# Reading the interface between a nanobody and a PIN domain protein

The target is a bacterial PIN domain-containing protein.

Target sequence: MYIDTSCLFAFYIYETNSNHVDELINKSPDVFISRLTLIEMLSSLKKRARMNEISNSSVKKIYALFKDHISIGIFQVLDLDSLVFSNAEILLSSTSTPLRTLDALHLAVASENNLKIFTFDKTLIKAAKELQIGTLD

Starting nanobody, numbered sequentially along the chain: QVQLVESGGGLVQAGGSLRLSCAASGSAISDYSMGWYRQAPGKQRDFLAVITSGGKTYYADSVKGRFTISRDNAKNTAYLQMNSLKVEDTAVYYCAAYRVGVGVVIYWGQGTQVTVSS

Predicted starting complex, target first:
């Protein structure tokens, strides 16, 4: 399965959906993210620190743990190639759902790799269904 | 607060085996992922293995097939079985507990020395 940054964030920072994310990751044989996800995760952590919700030390510790988890295969990182960008353009042209640029790239990565997407973003779920990209509950 | 104490380190000949234990206190480890790291003198800390709260295991390529991580939630203890030890496995071995959330990401043990002689 391919998970988006909102789900990945819930795996590291406790919130309402954290138990659901933990269970899904533990039962899934392969969990995919992309290089876009790495940047979004760091950006989201730094935003929380600027809002004084976590410390700058916590940002470093959480991101180091995330990199450790990648290094041993808990998360498998997919690259964004030119076909992913071309498919994102096609997906944006094909949906009436208001997709953001980054959301279209996530859908394109999932589609290119024949992966189902898991996300808490209702707009992304709607777009995925409209575009016949598999989703997980 | 979780406190972790490693044990089972020592001197062993190359090709030998050791079992490391990581005893936890303060909280039940059933909610935690448990990991093992090592650090040789003058080197960066290496991430070796993790066992999730659900029991799924992951290993670094350098130890895959030789090391086995396990947990016993009833004893509040994680283990690292190390087989076919090599001189390059000589390091201080650290246990870690991962429960992400409010403020503290990782709890660390004090470390236990493993020395592999030829």
């Amino acid at each position: 399965m391919y998970i988006d940054t909102s789900c990945l964030f819930a795996f590291y920072i406790y919130e309402t959906n954290s138990n659901h994310v933990d269970e899904l990751i533990n039962k899934s044989p392969d969990v995919f993210i992309s290089r876009l996800t790495l940047i979004e995760m760091l950006s989201s952590l730094k935003k929380r620190a600027r809002m004084n919700e976590i410390s700058n030390s916590s940002v470093k510790k959480i991101y180091a743990l995330f990199k450790d988890h990648i290094s041993i295969g808990i998360f498998q990182v997919l690259d964004l190639d030119s076909l992913v960008f071309s498919n994102a353009e096609i997906l944006l042209s094909s949906t009436s759902t208001p997709l953001r640029t980054l959301d279209a790239l996530h859908l394109a990565v999932a589609s290119e790799n024949n992966l189902k997407i898991f996300t808490f973003d209702k707009t992304l779920i709607k777009a995925a269904k409209e575009l016949q990209i598999g989703t997980l509950d | 607060q979780v406190q972790l104490v490693e044990s089972g380190g020592g001197l062993v000949q190359a090709g030998g085996s050791l079992r490391l234990s990581c005893a936890a206190s303060g909280s039940a480890i059933s909610d935690y992922s448990m990991g093992w790291y090592r650090q040789a003198p003058g080197k960066q800390r290496d991430f070796l293995a993790v066992i999730t709260s659900g029991g799924k295991t992951y290993y670094a390529d350098s130890v895959k097939g030789r090391f086995t991580i396990s947990r016993d939630n009833a004893k509040n203890t994680a283990y690292l079985q190390m087989n076919s030890l090599k001189v390059e496995d000589t390091a201080v071995y650290y246990c870690a507990a991962y429960r992400v959330g409010v403020g503290v990401v990782i709890y660390w043990g004090q470390g236990t020395q493993v020395t592999v002689s030829s």

All structures and outcomes here are computed predictions, not assay measurements.

## CDR2 and CDR3

The first trial is Val50→Trp/Tyr58→Ile/Val100→Phe, and predicted affinity falls far below that of the starting nanobody. In the starting complex, the binder's Val50 rests on target Ile72, its Tyr58 lies across target Ile72, Gly73 and Ile74, and its Val100, in CDR3, meets target Phe11. The variant cannot be placed reliably, so there are no new contacts to read. Crowding by the added rings or loss of the ring at 58 could be responsible.

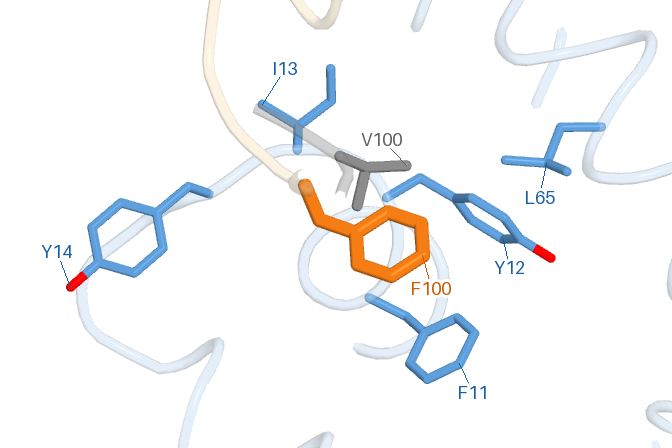
Val100→Phe near target Phe11, Tyr12 and Leu65, with the old side chain in gray, the new one in orange and target residues in blue. Only one of the repeated predictions is pictured each time, with dashes for its possible hydrogen bonds; a bond that most other predictions lack is treated as absent in the text.

Judged against the start, still the best design so far, Thr52→Asn/Val102→Ile/Val104→Leu has a looser predicted hold. The binder's Thr52 hydrogen-bonds to target Asn26, while neither valine has a steady partner. That makes position 52 the natural suspect, although the variant's placement is too uncertain to show whether the bond survives.

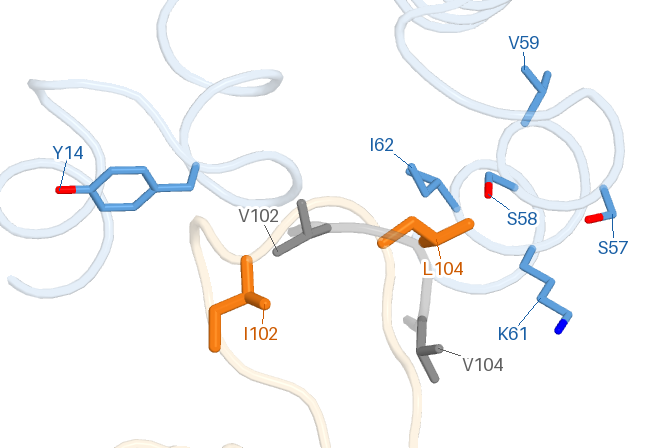
Val102→Ile and Val104→Leu, with target Tyr14, Lys61 and Ile62.

With Tyr59→Phe/Val100→Ile, the nanobody is predicted to bind about as tightly as before. Binder residue 59 only grazes target Ile72, with or without its hydroxyl, and isoleucine at 100 sits against target Phe11 as valine does. Both conservative mutations appear tolerated, but neither is carried forward.

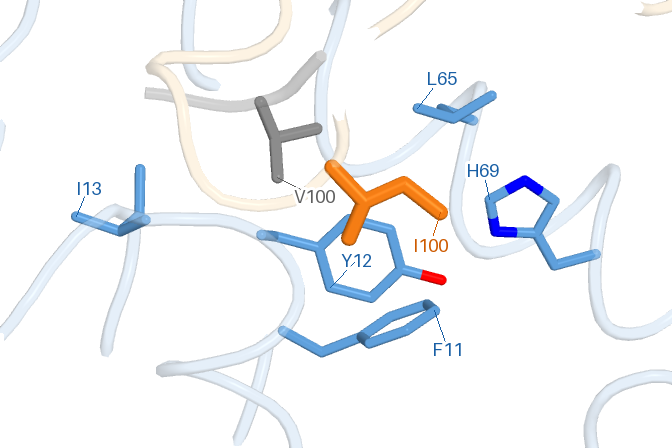
Val100→Ile beside target Phe11, Tyr12 and Leu65.

Thr52→Ser/Val100→Ile/Gly101→Ser comes out as affinity-reducing in the prediction, with no dependable bound structure. Since Ile100 is tolerated in the previous trial, suspicion falls on the serines. At 52, serine keeps a hydroxyl but lacks the methyl group that may orient it toward target Asn26. At 101, it replaces a flexible glycine that brushes target Tyr12 and Tyr14.

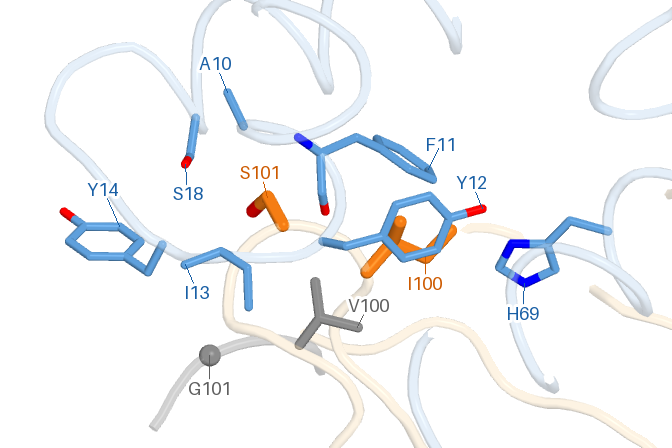
Val100→Ile and Gly101→Ser laid onto the earlier design's pose, near target Phe11, Tyr12 and Tyr14.

## The CDR2 strand facing target Ile72 to Ile74

For Ser53→Thr/Tyr58→Ile/Tyr59→Phe, computed affinity is greatly diminished relative to the start, and the binding geometry is unresolved. The binder's Ser53 only skims target Asp22 and Asn26, and Phe59 has already appeared without evident harm. The likeliest cause is therefore at 58, where a short, branched side chain replaces a flat ring spanning target Ile72 to Ile74.

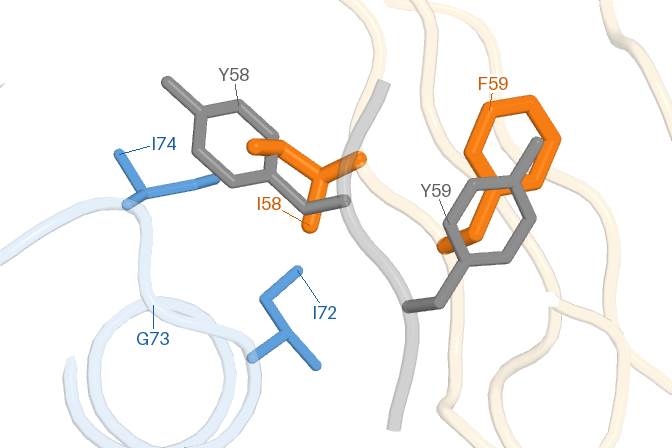
Tyr58→Ile and Tyr59→Phe, with target Ile72, Gly73 and Ile74.

The modelled hold of Tyr58→Asn/Tyr59→Ile/Gly101→Asp is far looser than that of the best design so far. This trial removes the ring over target Gly73, alters a marginal contact with target Ile72, and puts a charge near target Tyr12 and Tyr14. Without a trustworthy complex, these effects cannot be told apart.

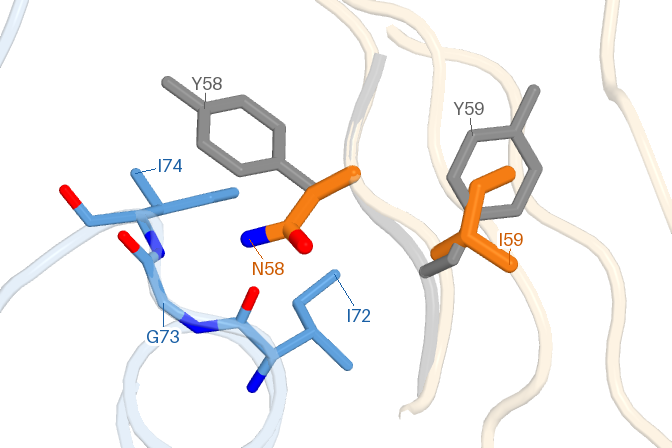
Tyr58→Asn and Tyr59→Ile superposed on the earlier design's pose, beside target Ile72, Gly73 and Ile74.

Tyr58→Gln, on its own, is predicted to make the nanobody bind much more loosely. No reliable arrangement emerges, but here the loss belongs to position 58 alone. Glutamine is flexible and polar, and probably a poor substitute for a ring against the target's nonpolar Ile72 and Ile74.

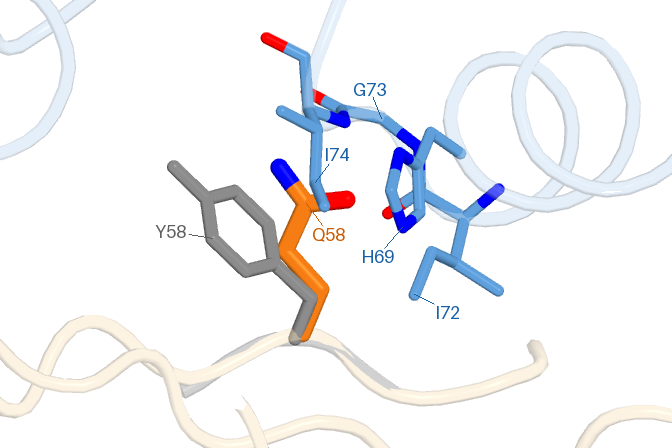
Tyr58→Gln laid onto the earlier design's pose, with target His69, Ile72, Gly73 and Ile74.

The prediction classes Gly54→Ser/Tyr58→Val as strongly affinity-reducing, and leaves the nanobody's position in doubt. The binder's Gly54 makes only glancing contact with target Asn26, so the missing ring is again the simpler explanation. Valine is hydrophobic, but presumably too short to cover the same surface.

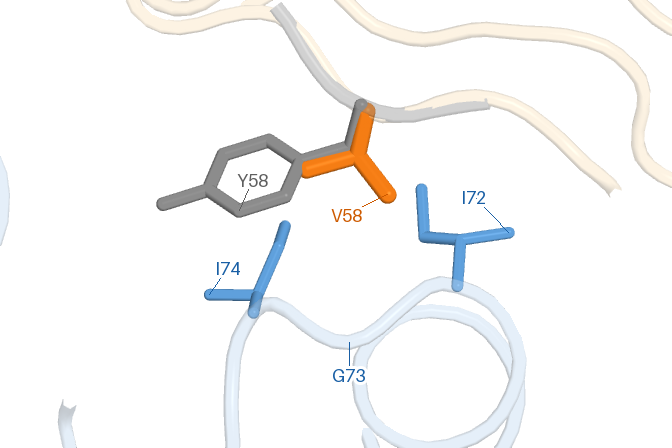
Tyr58→Val overlaid on the earlier design's pose, facing target Ile72, Gly73 and Ile74.

With Tyr58→Thr alone, expected affinity drops far below the starting level, and no convincing complex forms in the model. Like glutamine, threonine has no flat face to offer. Because target Gly73 lacks a side chain, it probably leaves a stretch of backbone between the isoleucines that an aromatic ring covers especially well.

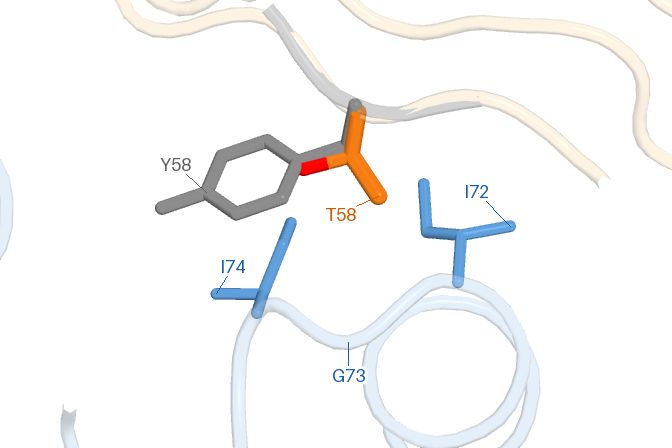
Tyr58→Thr laid onto the earlier design's pose, next to target Ile72, Gly73 and Ile74.

Compared with the start, Ser53→Ala/Tyr58→Met/Val100→Phe has a much looser predicted grip, and its contacts cannot be assigned. Methionine is long and nonpolar, so the result fits a need for ring shape over target Ile72 to Ile74. It does not establish one, because Phe100 might also crowd target Phe11 and the effect of Ala53 is unknown.

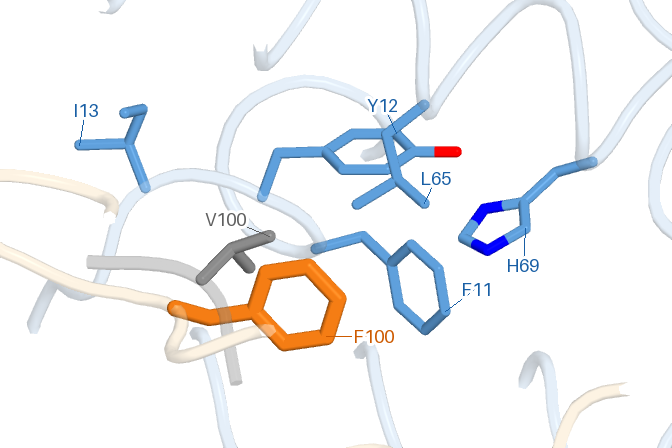
Val100→Phe among target Phe11, Tyr12, Leu65 and His69.

## CDR3 and its neighbors across the binding face

The single mutation Tyr98→Leu is predicted to loosen binding greatly. In the starting design, this CDR3 tyrosine leans against Leu65 on a target helix, whereas the leucine variant has no well-defined position on the target. A nonpolar side chain alone does not seem to suffice, and the tyrosine's reach, ring or hydroxyl may be what counts.

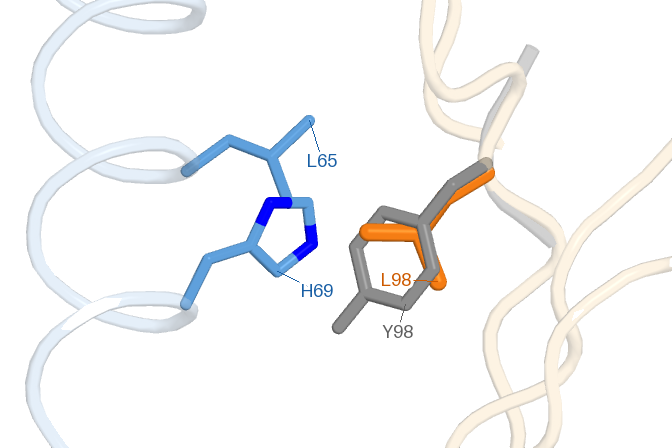
Tyr98→Leu superposed on the earlier design's pose, with target Leu65 and His69.

Tyr58→Phe/Gly101→Tyr/Val102→Leu is computed to be affinity-enhancing, and it becomes the best design so far. The binder's Phe58 still covers target Ile72, Gly73 and Ile74, so the hydroxyl there looks dispensable. Leu102 just reaches target Tyr14, where valine has no steady contact.

The largest structural change is at 101. Where glycine only brushes target Tyr12 and Tyr14, tyrosine lies against target Tyr14, Ser18, Asn19 and Asp22. It also hydrogen-bonds to Asn19 and makes a backbone-to-backbone hydrogen bond with Tyr14. A ring with a polar tip suits this partly polar surface and plausibly drives the gain, though the trial does not isolate it. All three mutations are carried forward.

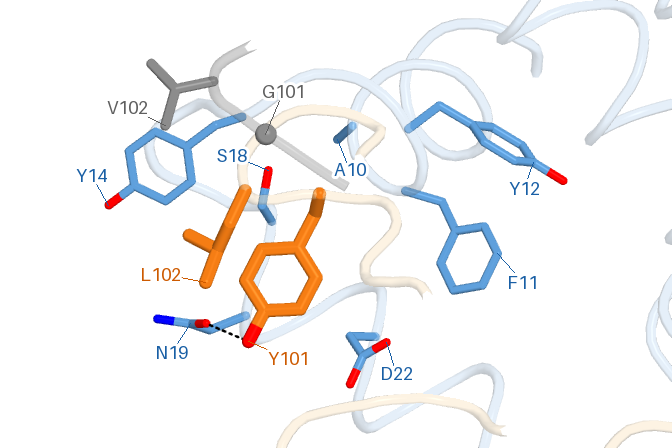
Gly101→Tyr and Val102→Leu near target Tyr14, Ser18, Asn19 and Asp22, with the old binder laid onto the new pose.

On that background, Lys56→Tyr/Tyr101→Val/Val104→Asp diminishes predicted affinity and is not kept. Binder residue 56 trades a hydrogen bond to the backbone of target Ser28 for one to the backbone of Lys27, and rests on target Lys27 and Pro29. Val104, which now sits against target Ile62, gives way to an aspartate that forms a salt bridge with target Lys61. Val101 manages only light contact with target Tyr12 and Tyr14.

The rest of the interface shifts too. The binder's Tyr37 loses its hydrogen bond to target Asp68, Thr52 switches its bond to the backbone of target Asn26, Val100 replaces Tyr98 against target Leu65, and Val50 picks up target Ile74. The new interactions apparently do not repay what is lost at 101 and elsewhere.

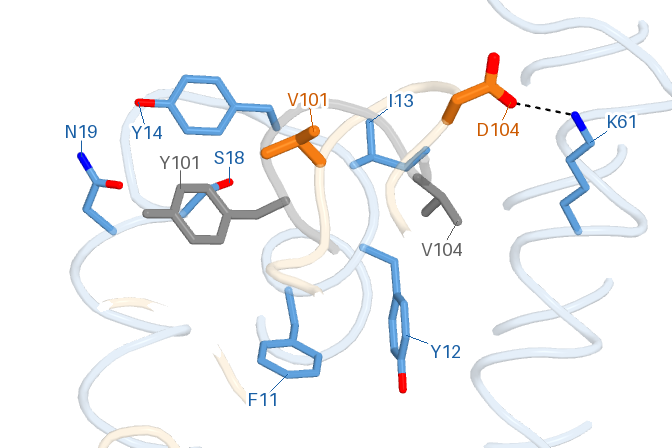
Tyr101→Val and Val104→Asp, with target Tyr12, Tyr14, Asn19 and Lys61.

Judged against the best design so far, Phe58→Leu/Tyr59→Asp/Tyr101→Phe has a far looser modelled hold and cannot be positioned with confidence. Leucine removes the ring over target Ile72 to Ile74, aspartate adds a charge next door, and phenylalanine lacks the hydroxyl that may serve in the bond to target Asn19. Earlier trials suggest that the change at 58 could be enough, so this says little about phenylalanine at 101.

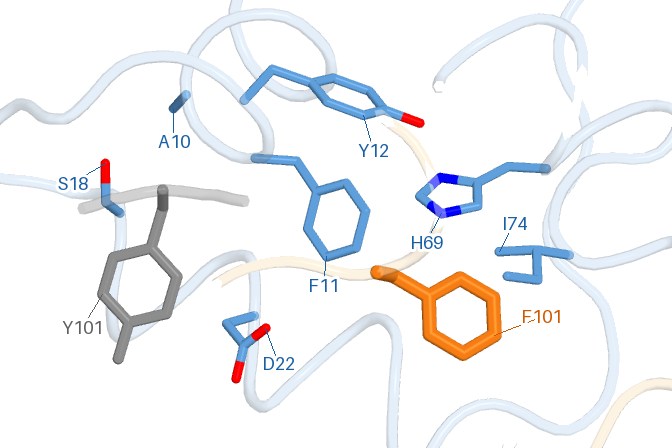
Tyr101→Phe laid onto the earlier design's pose, near target Phe11, Tyr12, Ser18 and Asp22.

## Around the target helix bearing Asp22 and Asn26

With Gly54→Tyr, the nanobody is predicted to bind more tightly, and this becomes the best design so far. The binder's Gly54 has no steady contact at this stage, whereas tyrosine settles against target Glu23 and Asn26, about a helical turn apart. The gain belongs to this one mutation, probably because the ring extends the interface along the helix.

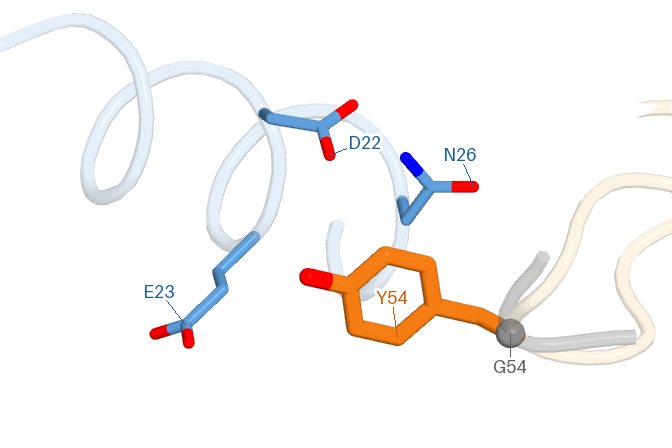
Gly54→Tyr beside target Asp22, Glu23 and Asn26.

Tyr54→Arg/Lys56→Glu is classed as sharply reducing predicted affinity, with no reliable complex to inspect. Arginine might seem a good match for target Asp22 and Glu23, but it replaces the ring lying on that helix. Glutamate, for its part, cannot donate the hydrogen bond that the binder's Lys56 makes to the backbone of target Ser28 while lying along Asn26. Either change could account for the loss.

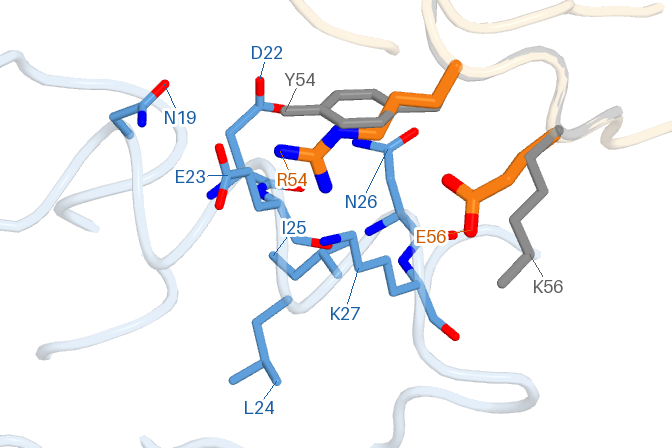
Tyr54→Arg and Lys56→Glu overlaid on the earlier design's pose, with target Asp22, Glu23, Asn26 and Lys27.

For Tyr54→Gly/Val100→Leu/Tyr101→Arg, computed affinity falls far below that of the best design so far. In that design, the binder's Val100 contacts target Phe11 and Tyr12. Its Tyr101 lies among target Tyr12, Tyr14, Ser18 and Asp22, hydrogen-bonding to Asn19 and, backbone to backbone, to Phe11. The variant's own contacts are uncertain. Undoing Tyr54 presumably gives back its gain, and a flexible, charged arginine may fill the site at 101 poorly, but Leu100 could contribute as well.

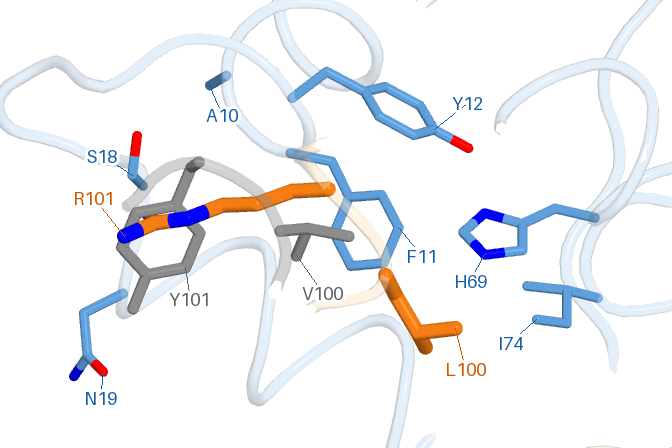
Tyr101→Arg and Val100→Leu laid onto the earlier design's pose, near target Phe11, Tyr12, Ser18 and Asn19.

## CDR1

Against the best design so far, Ala28→Thr/Ser33→Asn has a firmer predicted hold, and both mutations are kept. Neither binder position makes steady contact with the target before or after, so their own contacts do not explain the result. Elsewhere, the binder's Tyr54 gains a hydrogen bond to target Asp22. A small adjustment of the loops is one possibility, and neither mutation can be credited alone.

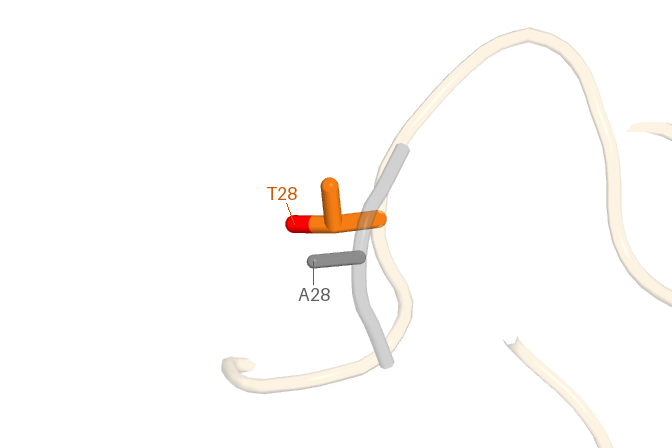
Ala28→Thr on the binder, with no target residue close enough to be drawn.

## The whole interface

The best design overall carries Ala28→Thr/Ser33→Asn/Gly54→Tyr/Tyr58→Phe/Gly101→Tyr/Val102→Leu. It is predicted to bind far better than the starting nanobody, and its interface is modelled with confidence.

Final sequence: QVQLVESGGGLVQAGGSLRLSCAASGSTISDYNMGWYRQAPGKQRDFLAVITSYGKTFYADSVKGRFTISRDNAKNTAYLQMNSLKVEDTAVYYCAAYRVYLGVVIYWGQGTQVTVSS

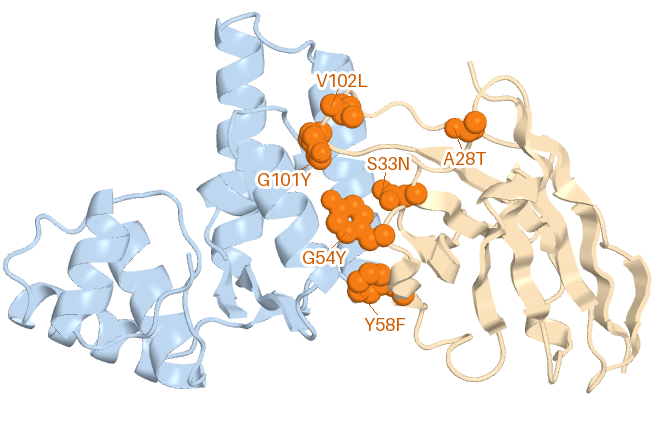
The whole final complex, with the target in pale blue, the binder in pale orange and the side chains that differ from the start as orange spheres.

The predictions favor a binder that lays aromatic rings across this target. Position 58 wants tyrosine or phenylalanine over target Ile72 to Ile74. Tyrosine is favored at 98, where it finally lies against target Leu65 and His69 and hydrogen-bonds to the histidine. It is also favored at 54, along target Asp22, Glu23 and Asn26, and probably at 101, against target Tyr12, Tyr14, Ser18, Asn19 and Asp22. Both of these positions start as glycines with only marginal contact, which makes such sites worth examining for room to grow.

Around the rings, the favored design keeps Thr52 and Lys56 for hydrogen bonds to target Asn26 and Ser28. It uses modest nonpolar side chains at 100, against target Phe11 and Tyr12, and at 104, against target Ile62 and Leu65. Valine serves at both, and isoleucine appears tolerated at 100. The binder's Tyr37, Phe47 and Val50 cover target Asp68 and Ile72, although no trial tests them individually. Thr28 and Asn33 in CDR1 are favored as a pair, for reasons that remain unclear.

The predictions argue most clearly against a nonaromatic residue at 58 and against leucine at 98. With less certainty, because the mutations come in groups, they also discourage bulky rings at 50 and 100, replacing Thr52 or Tyr101, and exchanging established packing or hydrogen bonds for new charges, even where a salt bridge can form.